Substitutions in a minibinder against a Massilia STAS/SEC14 domain protein

The site posed a problem of mixed chemistry. On the target, a STAS/SEC14 domain-containing protein from Massilia, nonpolar side chains lay among charged ones and stretches of loop backbone. A binder had to cover the oily surface without stranding polar groups that would otherwise bond to water.

Target sequence: MSKFRPHGNYKLRLDGRILVSDLQGPWNLELVDAWMRAAYPMVKELAATGPHVHLTVVTGSLLCTPESLDRLTEVIVYTTAHMKCVGNPVVAAAEVEGRALFEPMYARIYDGSPPRGLFYDIETAKTWALELLAKEGF

Starting binder, 79 residues: NEEEEVSLDLEDFLYKILSLFQMVDWAMEKDGDKVDFDELEEITLDEVEKIAKKYGVDDEVRRALKEFIRELFRELRRR

A model of the two together, with the target as the first chain:
């Protein structure tokens, strides 16, 4: 199963207290590990001064490997519990591959966890993220 | 690398199909009690159709993939 070449690309940017990840799928565990390693110092700095939202914008495909989903779940739990993450919105346009399959899985990954959402456009997701931060006094 | 580039389309197709099957299996493992099998099967068949059409897979192979998925779901329902 893991004999395939590395898949996916990511880019990180900060928009105030919103850490934005632009993720191009499909992806695998190797990408998730590299992505989280790159994000860690940014999240650590944000956590030193208050809450943050991690907003992920997906293009191309939402298809990924099970170990990627497990790792993402672990990171979400960890950052919520220890690094003041107050939300994990995901943006994917309707035509993004695998969205219909991902939608029910996303609800289950986060069930009982911090506020979550799957959105079609970044402006709606960003508005929601700002509302979460405002609830924290930011 | 022309050999690498030719194999990338096939590799990309296989990766997506395998990932799709594995995501279905993951969903069943994590929350199978709440899974609507008919809905999940319909979604999975629809996604396979879209991927197969995107990569220009002929109708015979596309039908075989969909029949394989139906058999997979028959097996999943027995668990």
């Amino acid at each position: 199963m893991s004999k395939f070449r590395p898949h996916g690309n990511y880019k990180l940017r900060l928009d105030g207290r919103i850490l934005v990840s632009d993720l191009q799928g499909p992806w695998n565990l190797e990408l998730v590990d590299a992505w989280m390693r790159a994000a860690y110092p940014m999240v650590k700095e944000l956590a030193a001064t208050g809450p943050h939202v991690h907003l992920t914008v997906v293009t191309g495909s939402l298809l990924c490997t099970p170990e990627s989903l497990d790792r993402l779940t672990e990171v979400i739990v960890y950052t919520t519990a220890h690094m003041k993450c107050v939300g994990n919105p995901v943006v994917a346009a309707a035509e993004v591959e695998g969205r219909a399959l991902f939608e029910p899985m996303y609800a289950r990954i986060y069930d009982g966890s911090p506020p979550r959402g799957l959105f079609y456009d970044i402006e709606t997701a960003k508005t929601w993220a700002l509302e979460l931060l405002a609830k924290e006094g930011f | 690398n022309e050999e690498e580039e030719v194999s990338l389309d096939l590799e990309d197709f296989l990766y997506k199909i395998l990932s799709l099957f594995q995501m279905v299996d993951w969903a069943m493992e994590k929350d199978g009690d709440k899974v609507d099998f008919d809905e999940l099967e319909e979604i999975t068949l629809d996604e396979v159709e879209k991927i197969a059409k995107k990569y220009g897979v002929d109708d015979e192979v596309r039908r075989a993939l969909k029949e394989f998925i139906r058999e997979l779901f028959r097996e999943l329902r027995r668990r």

All structures and binding changes described here were computed, and none was measured.

In the starting model, binder helix 1 ran from target F4 and P26 across L63 and P66 to L101, M105 and I109. Helix 2 met the target at E97 to L101, and helix 3 lay away from the interface. Each variant was built on the running best and compared with it.

1. Variant S19L was classified as strongly affinity-enhancing in the prediction. In binder helix 1, the small, polar S19 had only grazed target L63 and C64, whereas leucine packed against both and reached P26 and T65. It probably filled an underused, largely nonpolar space. Nearby, binder Y15 traded a hydrogen bond to the target W27 backbone for one to H7. S19L became the running best.

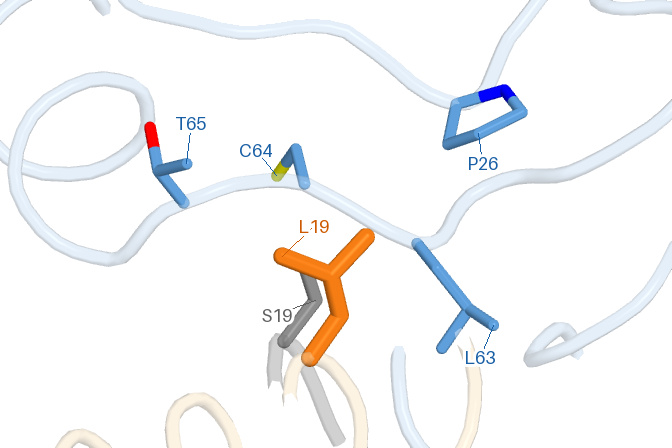
S19L beside target P26, L63, C64 and T65, with the old side chain gray, the new one orange and target residues blue, as in all close-ups. Here and below, any dashes link polar atoms that lie close in one sampled model; a bond that most other predictions lack is treated as absent in the text.

2. The M23F/E47G/K50I variant was predicted to be a far worse binder than the running best, and was dropped. The model could not place it reliably on the target. Binder M23 had lain against target L63, L69, L101 and M105, while in helix 2, E47 had hydrogen-bonded to the target backbone from G98 to A100, and K50 to that of A94. Neither glycine nor isoleucine could supply those side-chain bonds, and a rigid ring may have fitted poorly at 23, but the effects were not separable.

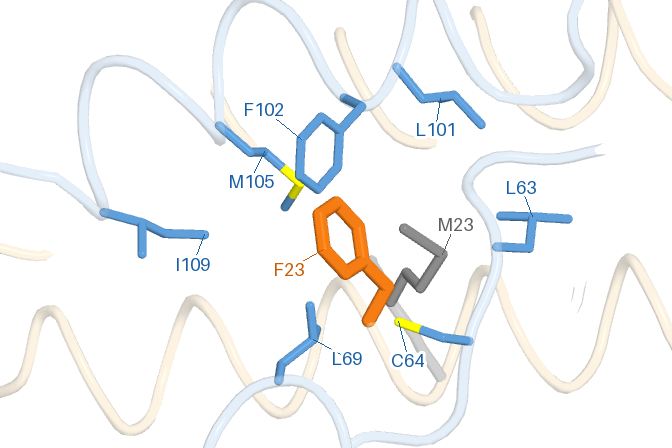
M23F among target L63, L69, L101, F102 and M105.

3. All told, K16R/E47R/I51Y was expected to bind much more weakly, and was discarded. Again no trustworthy complex emerged. Binder K16 had formed a salt bridge with target E97, and I51 had only brushed L63 and E97. Arginine kept the charge at 16 but reversed it at 47, replacing a hydrogen-bond acceptor with a donor. That was a plausible cause, though crowding by the tyrosine could also have contributed.

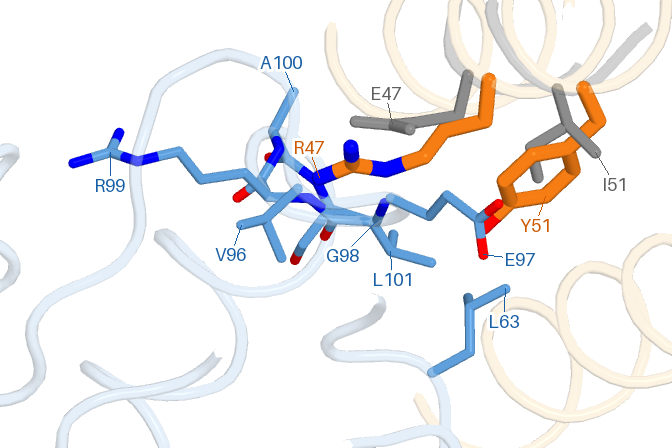
E47R and I51Y, laid onto the earlier design's pose, near target L63 and E97 to L101.

4. Per the model, D31L/E47P/Y55F probably lowered affinity sharply, and it was set aside. Leucine in the binder loop gave up the D31 salt bridge to target R108 but added contact with I109. F55 lost the tyrosine's faint touch on target E97. P47 made none of the glutamate's bonds to the target backbone and may also have distorted helix 2, making it the leading suspect.

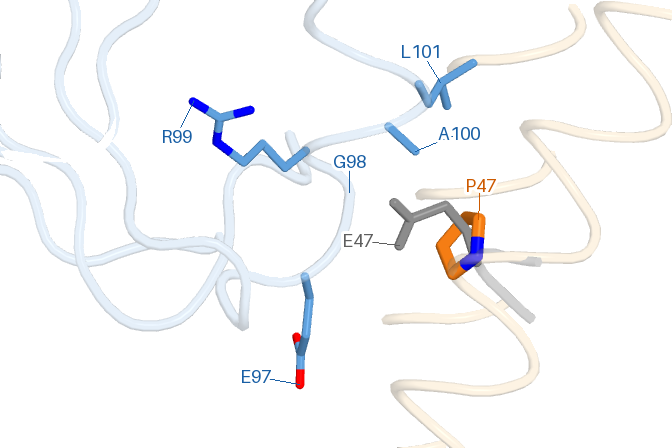
E47P facing target E97, G98, R99, A100 and L101.

5. For A27F/D31H/V48I, the predicted classification was affinity-enhancing. At the end of binder helix 1, A27 had reached only target M105, while phenylalanine spread over P104, M105 and R108. H31 lost the salt bridge to target R108 but lay against it and I109. Position 48 made no lasting target contact with either side chain. Fuller coverage of this target helix probably helped, though no substitution was isolated. All three were carried forward.

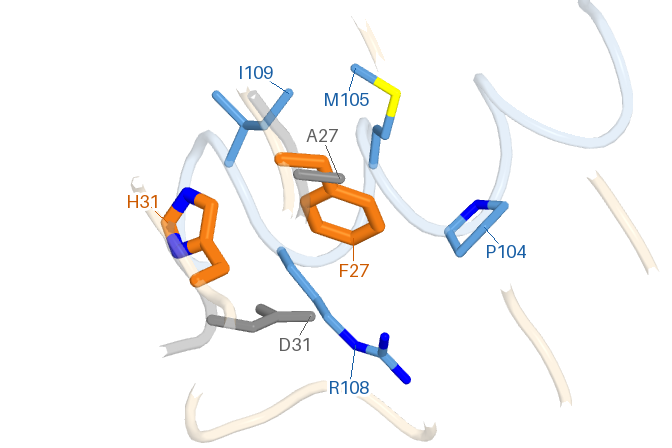
A27F and D31H against target P104, M105, R108 and I109.

6. The L19S variant was modelled as a far worse binder than the running best. Serine lost target P26 and only skimmed L63, C64 and T65. Binder Y15 returned to its earlier hydrogen bond with the target W27 backbone, which evidently did not compensate. The reversal supported the value of nonpolar bulk at 19, and leucine stayed.

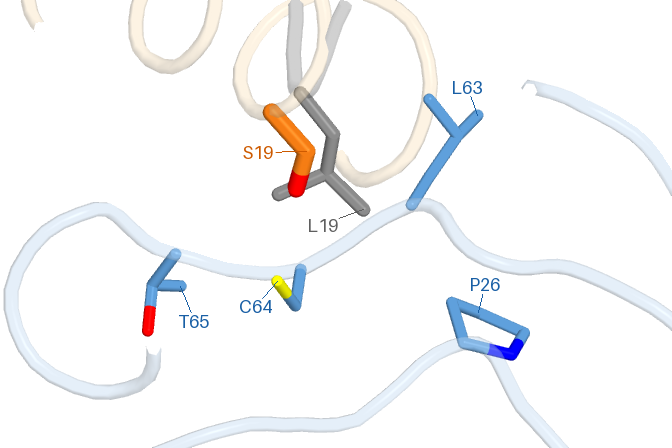
L19S beside target P26, L63, C64 and T65.

7. Overall, V24A/K50R/R78K was predicted to bind more strongly. Binder K50 had by now lost steady contact with the target, and the longer arginine restored a hydrogen bond to the A94 backbone. A24 largely withdrew from target L101, which binder L20 now touched, and position 78 stayed off the interface. Binder E39 also gained a salt bridge to target R108. The gain could have come from the arginine or from repacking around the alanine. This variant became the running best.

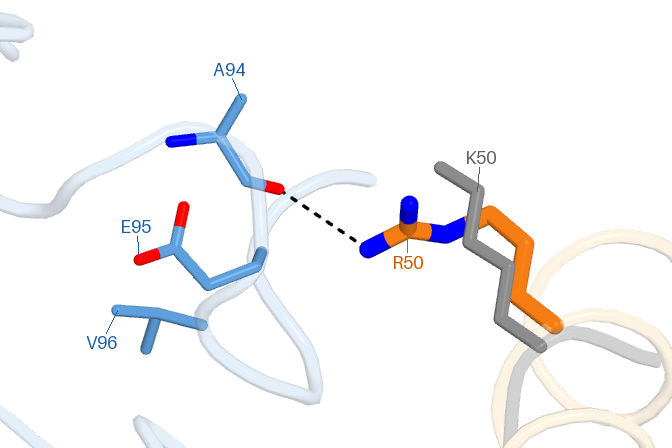
K50R near target A94, E95 and V96.

8. According to the model, F73V probably lowered affinity, and it was not kept. Neither side chain at this position in binder helix 3 had a steady target contact, so the interface did not explain the result. The smaller valine may have weakened the binder's own packing.

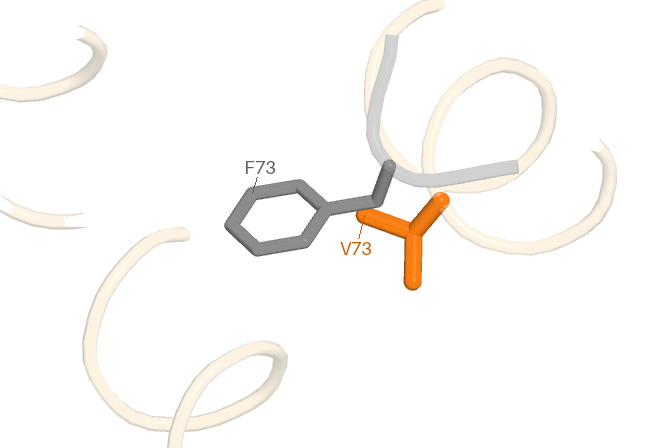
F73V, with no target residue close enough to be drawn.

9. Variant L40I was classified as affinity-neutral in the prediction. In binder helix 2, isoleucine packed on target L101, which leucine had scarcely reached. However, binder L20 lost that same partner, and W26 lost target I109 as the neighbouring contacts rearranged. Packing seemed to have been redistributed with no net benefit, and L40 was retained.

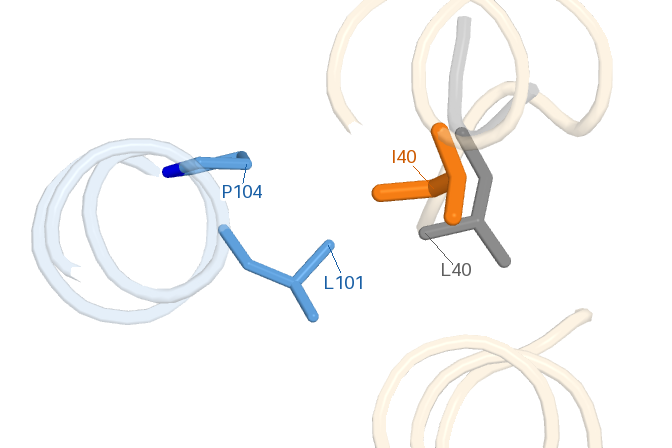
L40I near target L101 and P104.

10. The F27M variant was predicted to be about as good a binder as the running best. Methionine covered the same target residues as phenylalanine: P104, M105 and I109. This suggested that a sizeable nonpolar side chain served here whether or not it was aromatic. F27 remained.

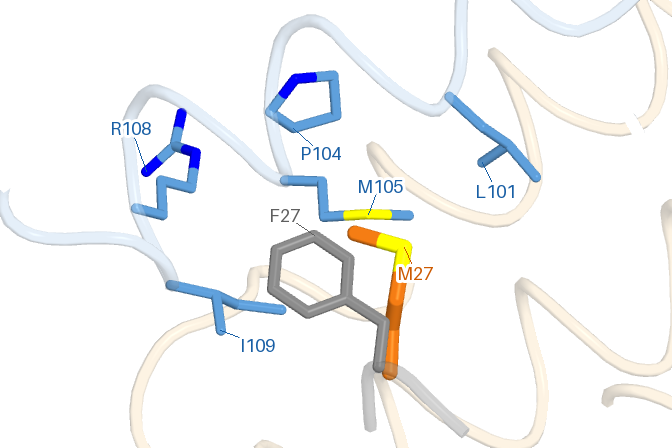
F27M against target L101, P104, M105, R108 and I109.

11. Taken together, F27W/E47M/Y55T was expected to bind far more weakly, and was rejected. Binder W27 extended its reach to target L101 and R108, while T55 lost a marginal contact with E97. M47 packed on target G98, A100 and L101 but lacked the glutamate's hydrogen bond to the G98 backbone. The added nonpolar contact may have failed to repay that loss, or the tryptophan may have pushed binder L20 off target L63 and L101.

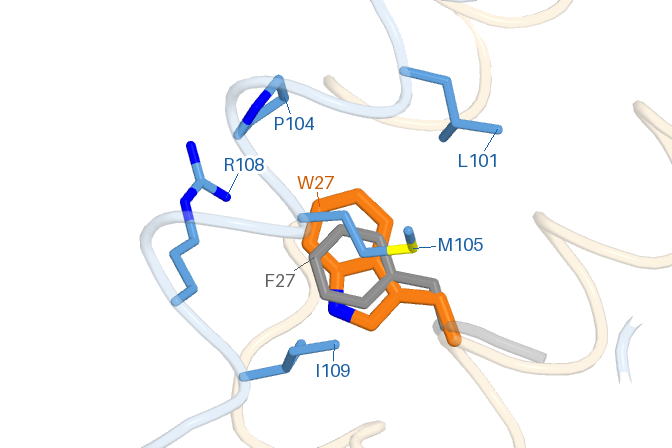
F27W among target L101, P104, M105, R108 and I109.

12. Per the model, Y15I/W26M/E39W probably cut affinity greatly, and it was not adopted. Binder I15 touched target F4 in place of the hydrogen bond to H7. M26 kept target P66 and L69 but lost M105, I109 and the bond from the indole NH to D70. W39 exchanged a salt bridge with target R108 for packing on P104 and R108. Each substitution removed a polar interaction, so the cost could not be assigned to one.

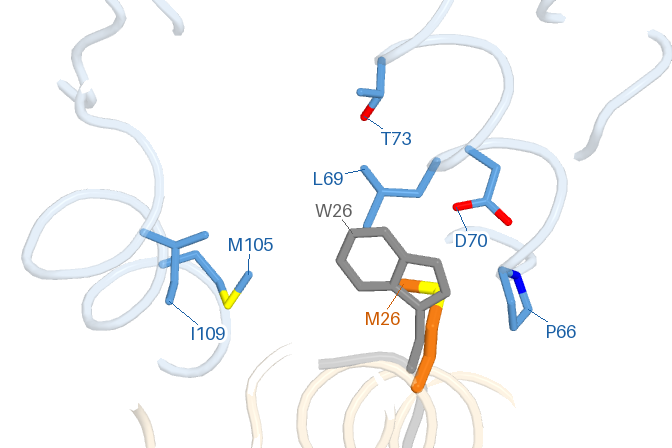
W26M near target P66, L69, D70, M105 and I109.

13. For L18Y/K30P/H31Y, the predicted classification was affinity-reducing. Binder position 18 remained clear of the target, and Y31 added M105 to its contact with target I109. P30 lost the salt bridge to target D70, and binder K34 let go of target R108. Proline, which has no backbone NH, may have disturbed the end of helix 1 and the following loop. The running best was unchanged.

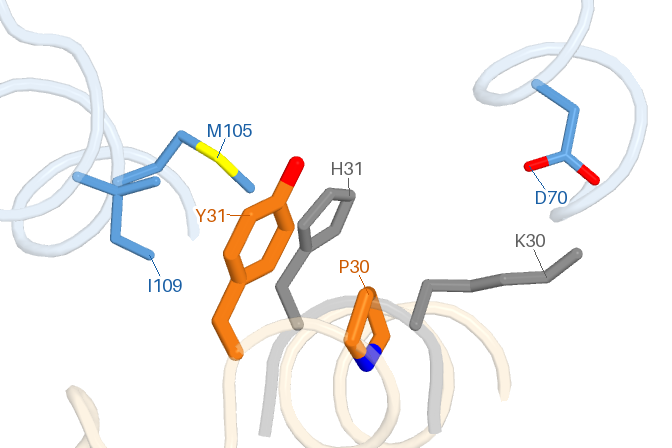
H31Y and K30P near target D70, M105 and I109.

14. The K16Y/A24L/R50E variant was modelled as a much worse binder than the running best, and was dropped. Binder Y16 still touched target P26 and E97 but lost L63 and the salt bridge. E50 could not donate a hydrogen bond to the target A94 backbone, and brought negative charge toward a loop already carrying E95 and E97. L24 only grazed target M105, while binder L20 lost its packing. Both electrostatics and crowding could have contributed.

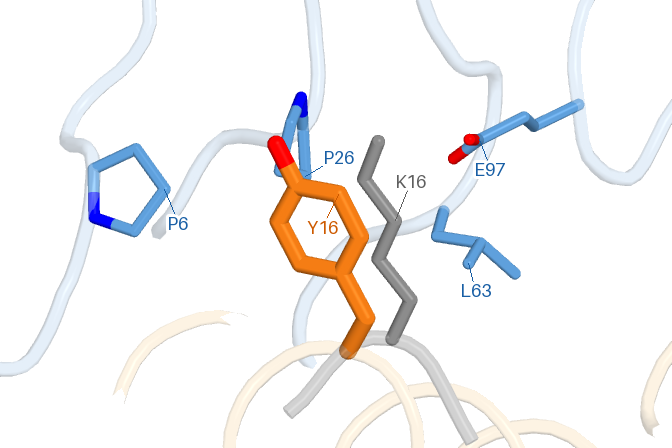
K16Y near target P6, P26, L63 and E97.

15. On balance, H31F/R50I/I51F was predicted to bind more weakly, and was not kept. Binder F31 touched target I109 as histidine had, and F51 added L63 to its contact with target E97. I50 lost the hydrogen bond to the target A94 backbone, and the bond from the unchanged binder E47 to target G98 also disappeared. The extra nonpolar contact apparently did not make up for releasing this loop.

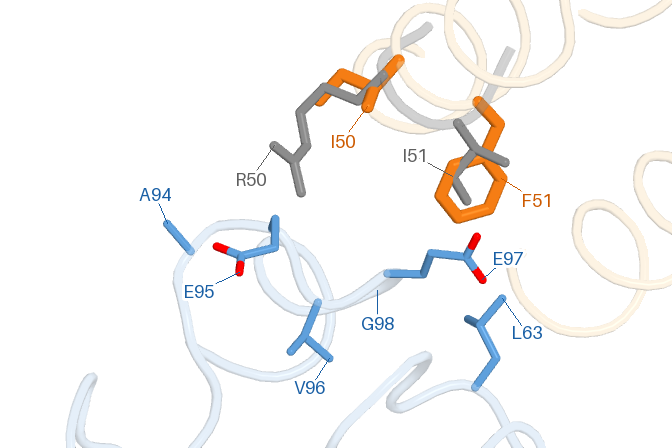
I51F and R50I beside target L63 and the A94 to G98 loop.

16. By the model's estimate, K16S probably left affinity unchanged. Serine gave up packing on target P26 and L63 and replaced the salt bridge to E97 with a hydrogen bond. Binder Y55 also bonded to that glutamate. Neutral donors thus seemed able to stand in for the charge, and K16 stayed.

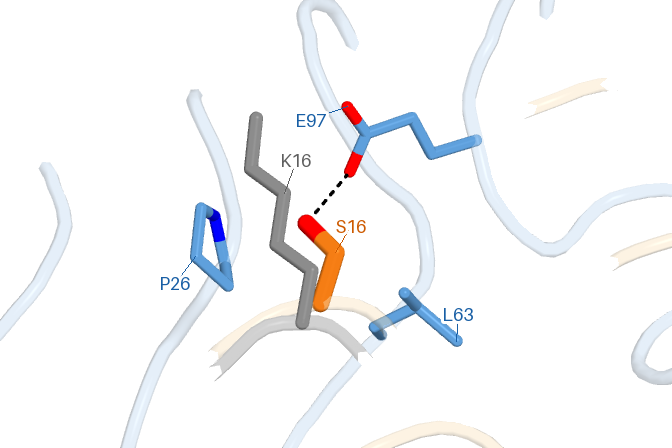
K16S near target P26, L63 and E97.

17. Variant K54A was classified as affinity-neutral in the prediction. Alanine in binder helix 2 removed a salt bridge to target E97 and made no contact of its own. The bridge may have been worth little because binder K16 already paired with that glutamate. K54 was retained.

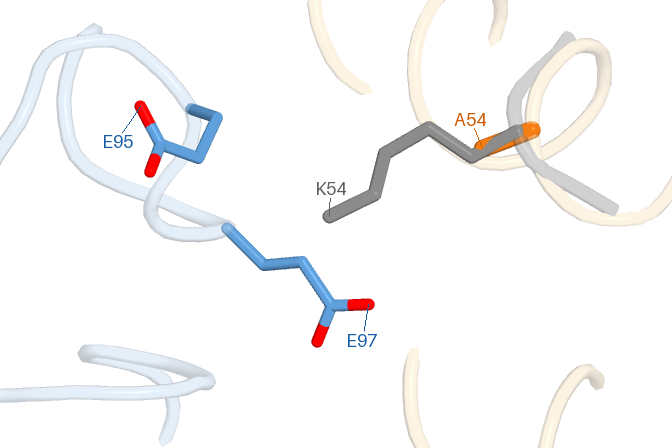
K54A near target E95 and E97.

18. The E47K variant was predicted to be a far worse binder than the running best. Lysine formed a new salt bridge to target E97, but the hydrogen bond to the G98 backbone was lost. The binder shifted on the target, and its L20, W26 and F27 lost target L101, M105 and P104, respectively. As the only isolated substitution at 47, this suggested that the carboxylate held the binder in register, consistent with the four earlier replacements. E47 stayed.

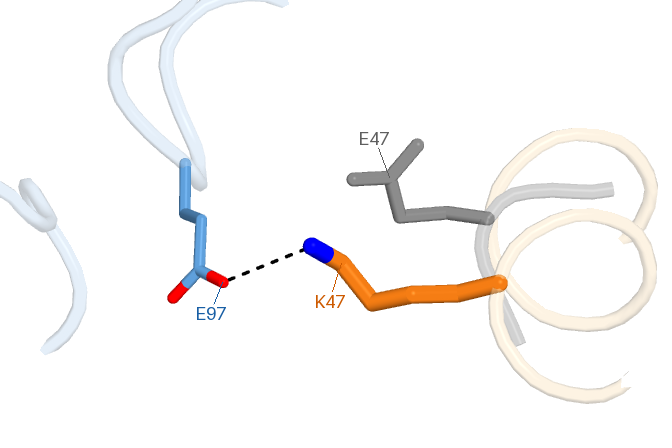
E47K beside target E97, with the old binder laid onto the new pose.

19. All told, K16L was expected to bind more weakly, and was discarded. Leucine kept the packing on target P26 and L63 but offered nothing to E97, and binder W26 and F27 lost some contacts farther along the helix. Since serine had been tolerated, a polar partner for target E97 appeared to matter more at 16 than nonpolar packing.

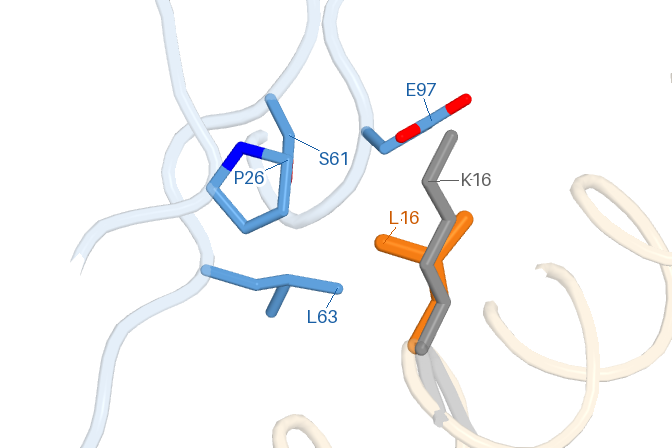
K16L near target P26, S61, L63 and E97.

The overall best was the design from variant 7, which carried S19L/V24A/A27F/D31H/V48I/K50R/R78K. It had a confidently modelled interface and was predicted to bind far better than the starting design.

Final binder: NEEEEVSLDLEDFLYKILLLFQMADWFMEKHGDKVDFDELEEITLDEIERIAKKYGVDDEVRRALKEFIRELFRELRKR

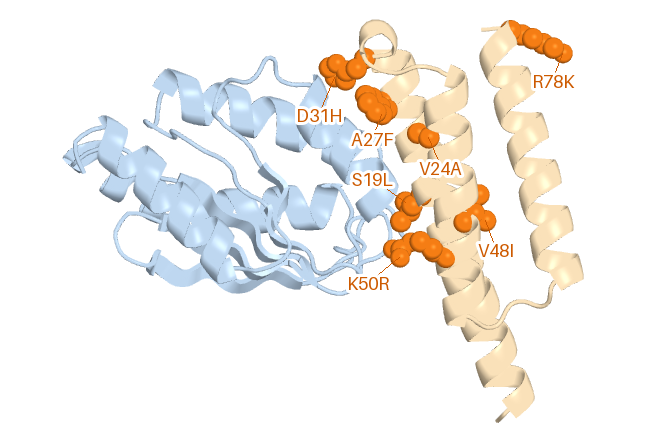
The whole final complex, with the target pale blue, the binder pale orange and side chains that differ from the start as orange spheres.

The predictions favored a nonpolar face on binder helix 1, held in place by polar contacts. The clearest evidence was for leucine at binder position 19, against target P26 and L63 to T65, and glutamate at 47, bonded to the target G98 backbone. Position 27 accepted phenylalanine or methionine over target P104, M105 and I109. Position 16 suited lysine or serine as a donor to target E97, although the arginine and tyrosine tried there appeared only in unfavorable combinations.

Support was less direct for binder Y15 at target H7, M23 at L63 and L69, W26 and K30 at D70, E39 at R108 and R50 at the A94 backbone, since these were changed only in groups. The binder's K54 salt bridge appeared dispensable.

The predictions argued against serine at binder position 19, leucine at 16, any tested replacement of E47 and shrinking F73 to valine, and they cast doubt on proline within the helices. Added bulk was favored where it filled space over nonpolar target surface, and generally disfavored where it came at the cost of a hydrogen bond to the target's A94 to G98 loop.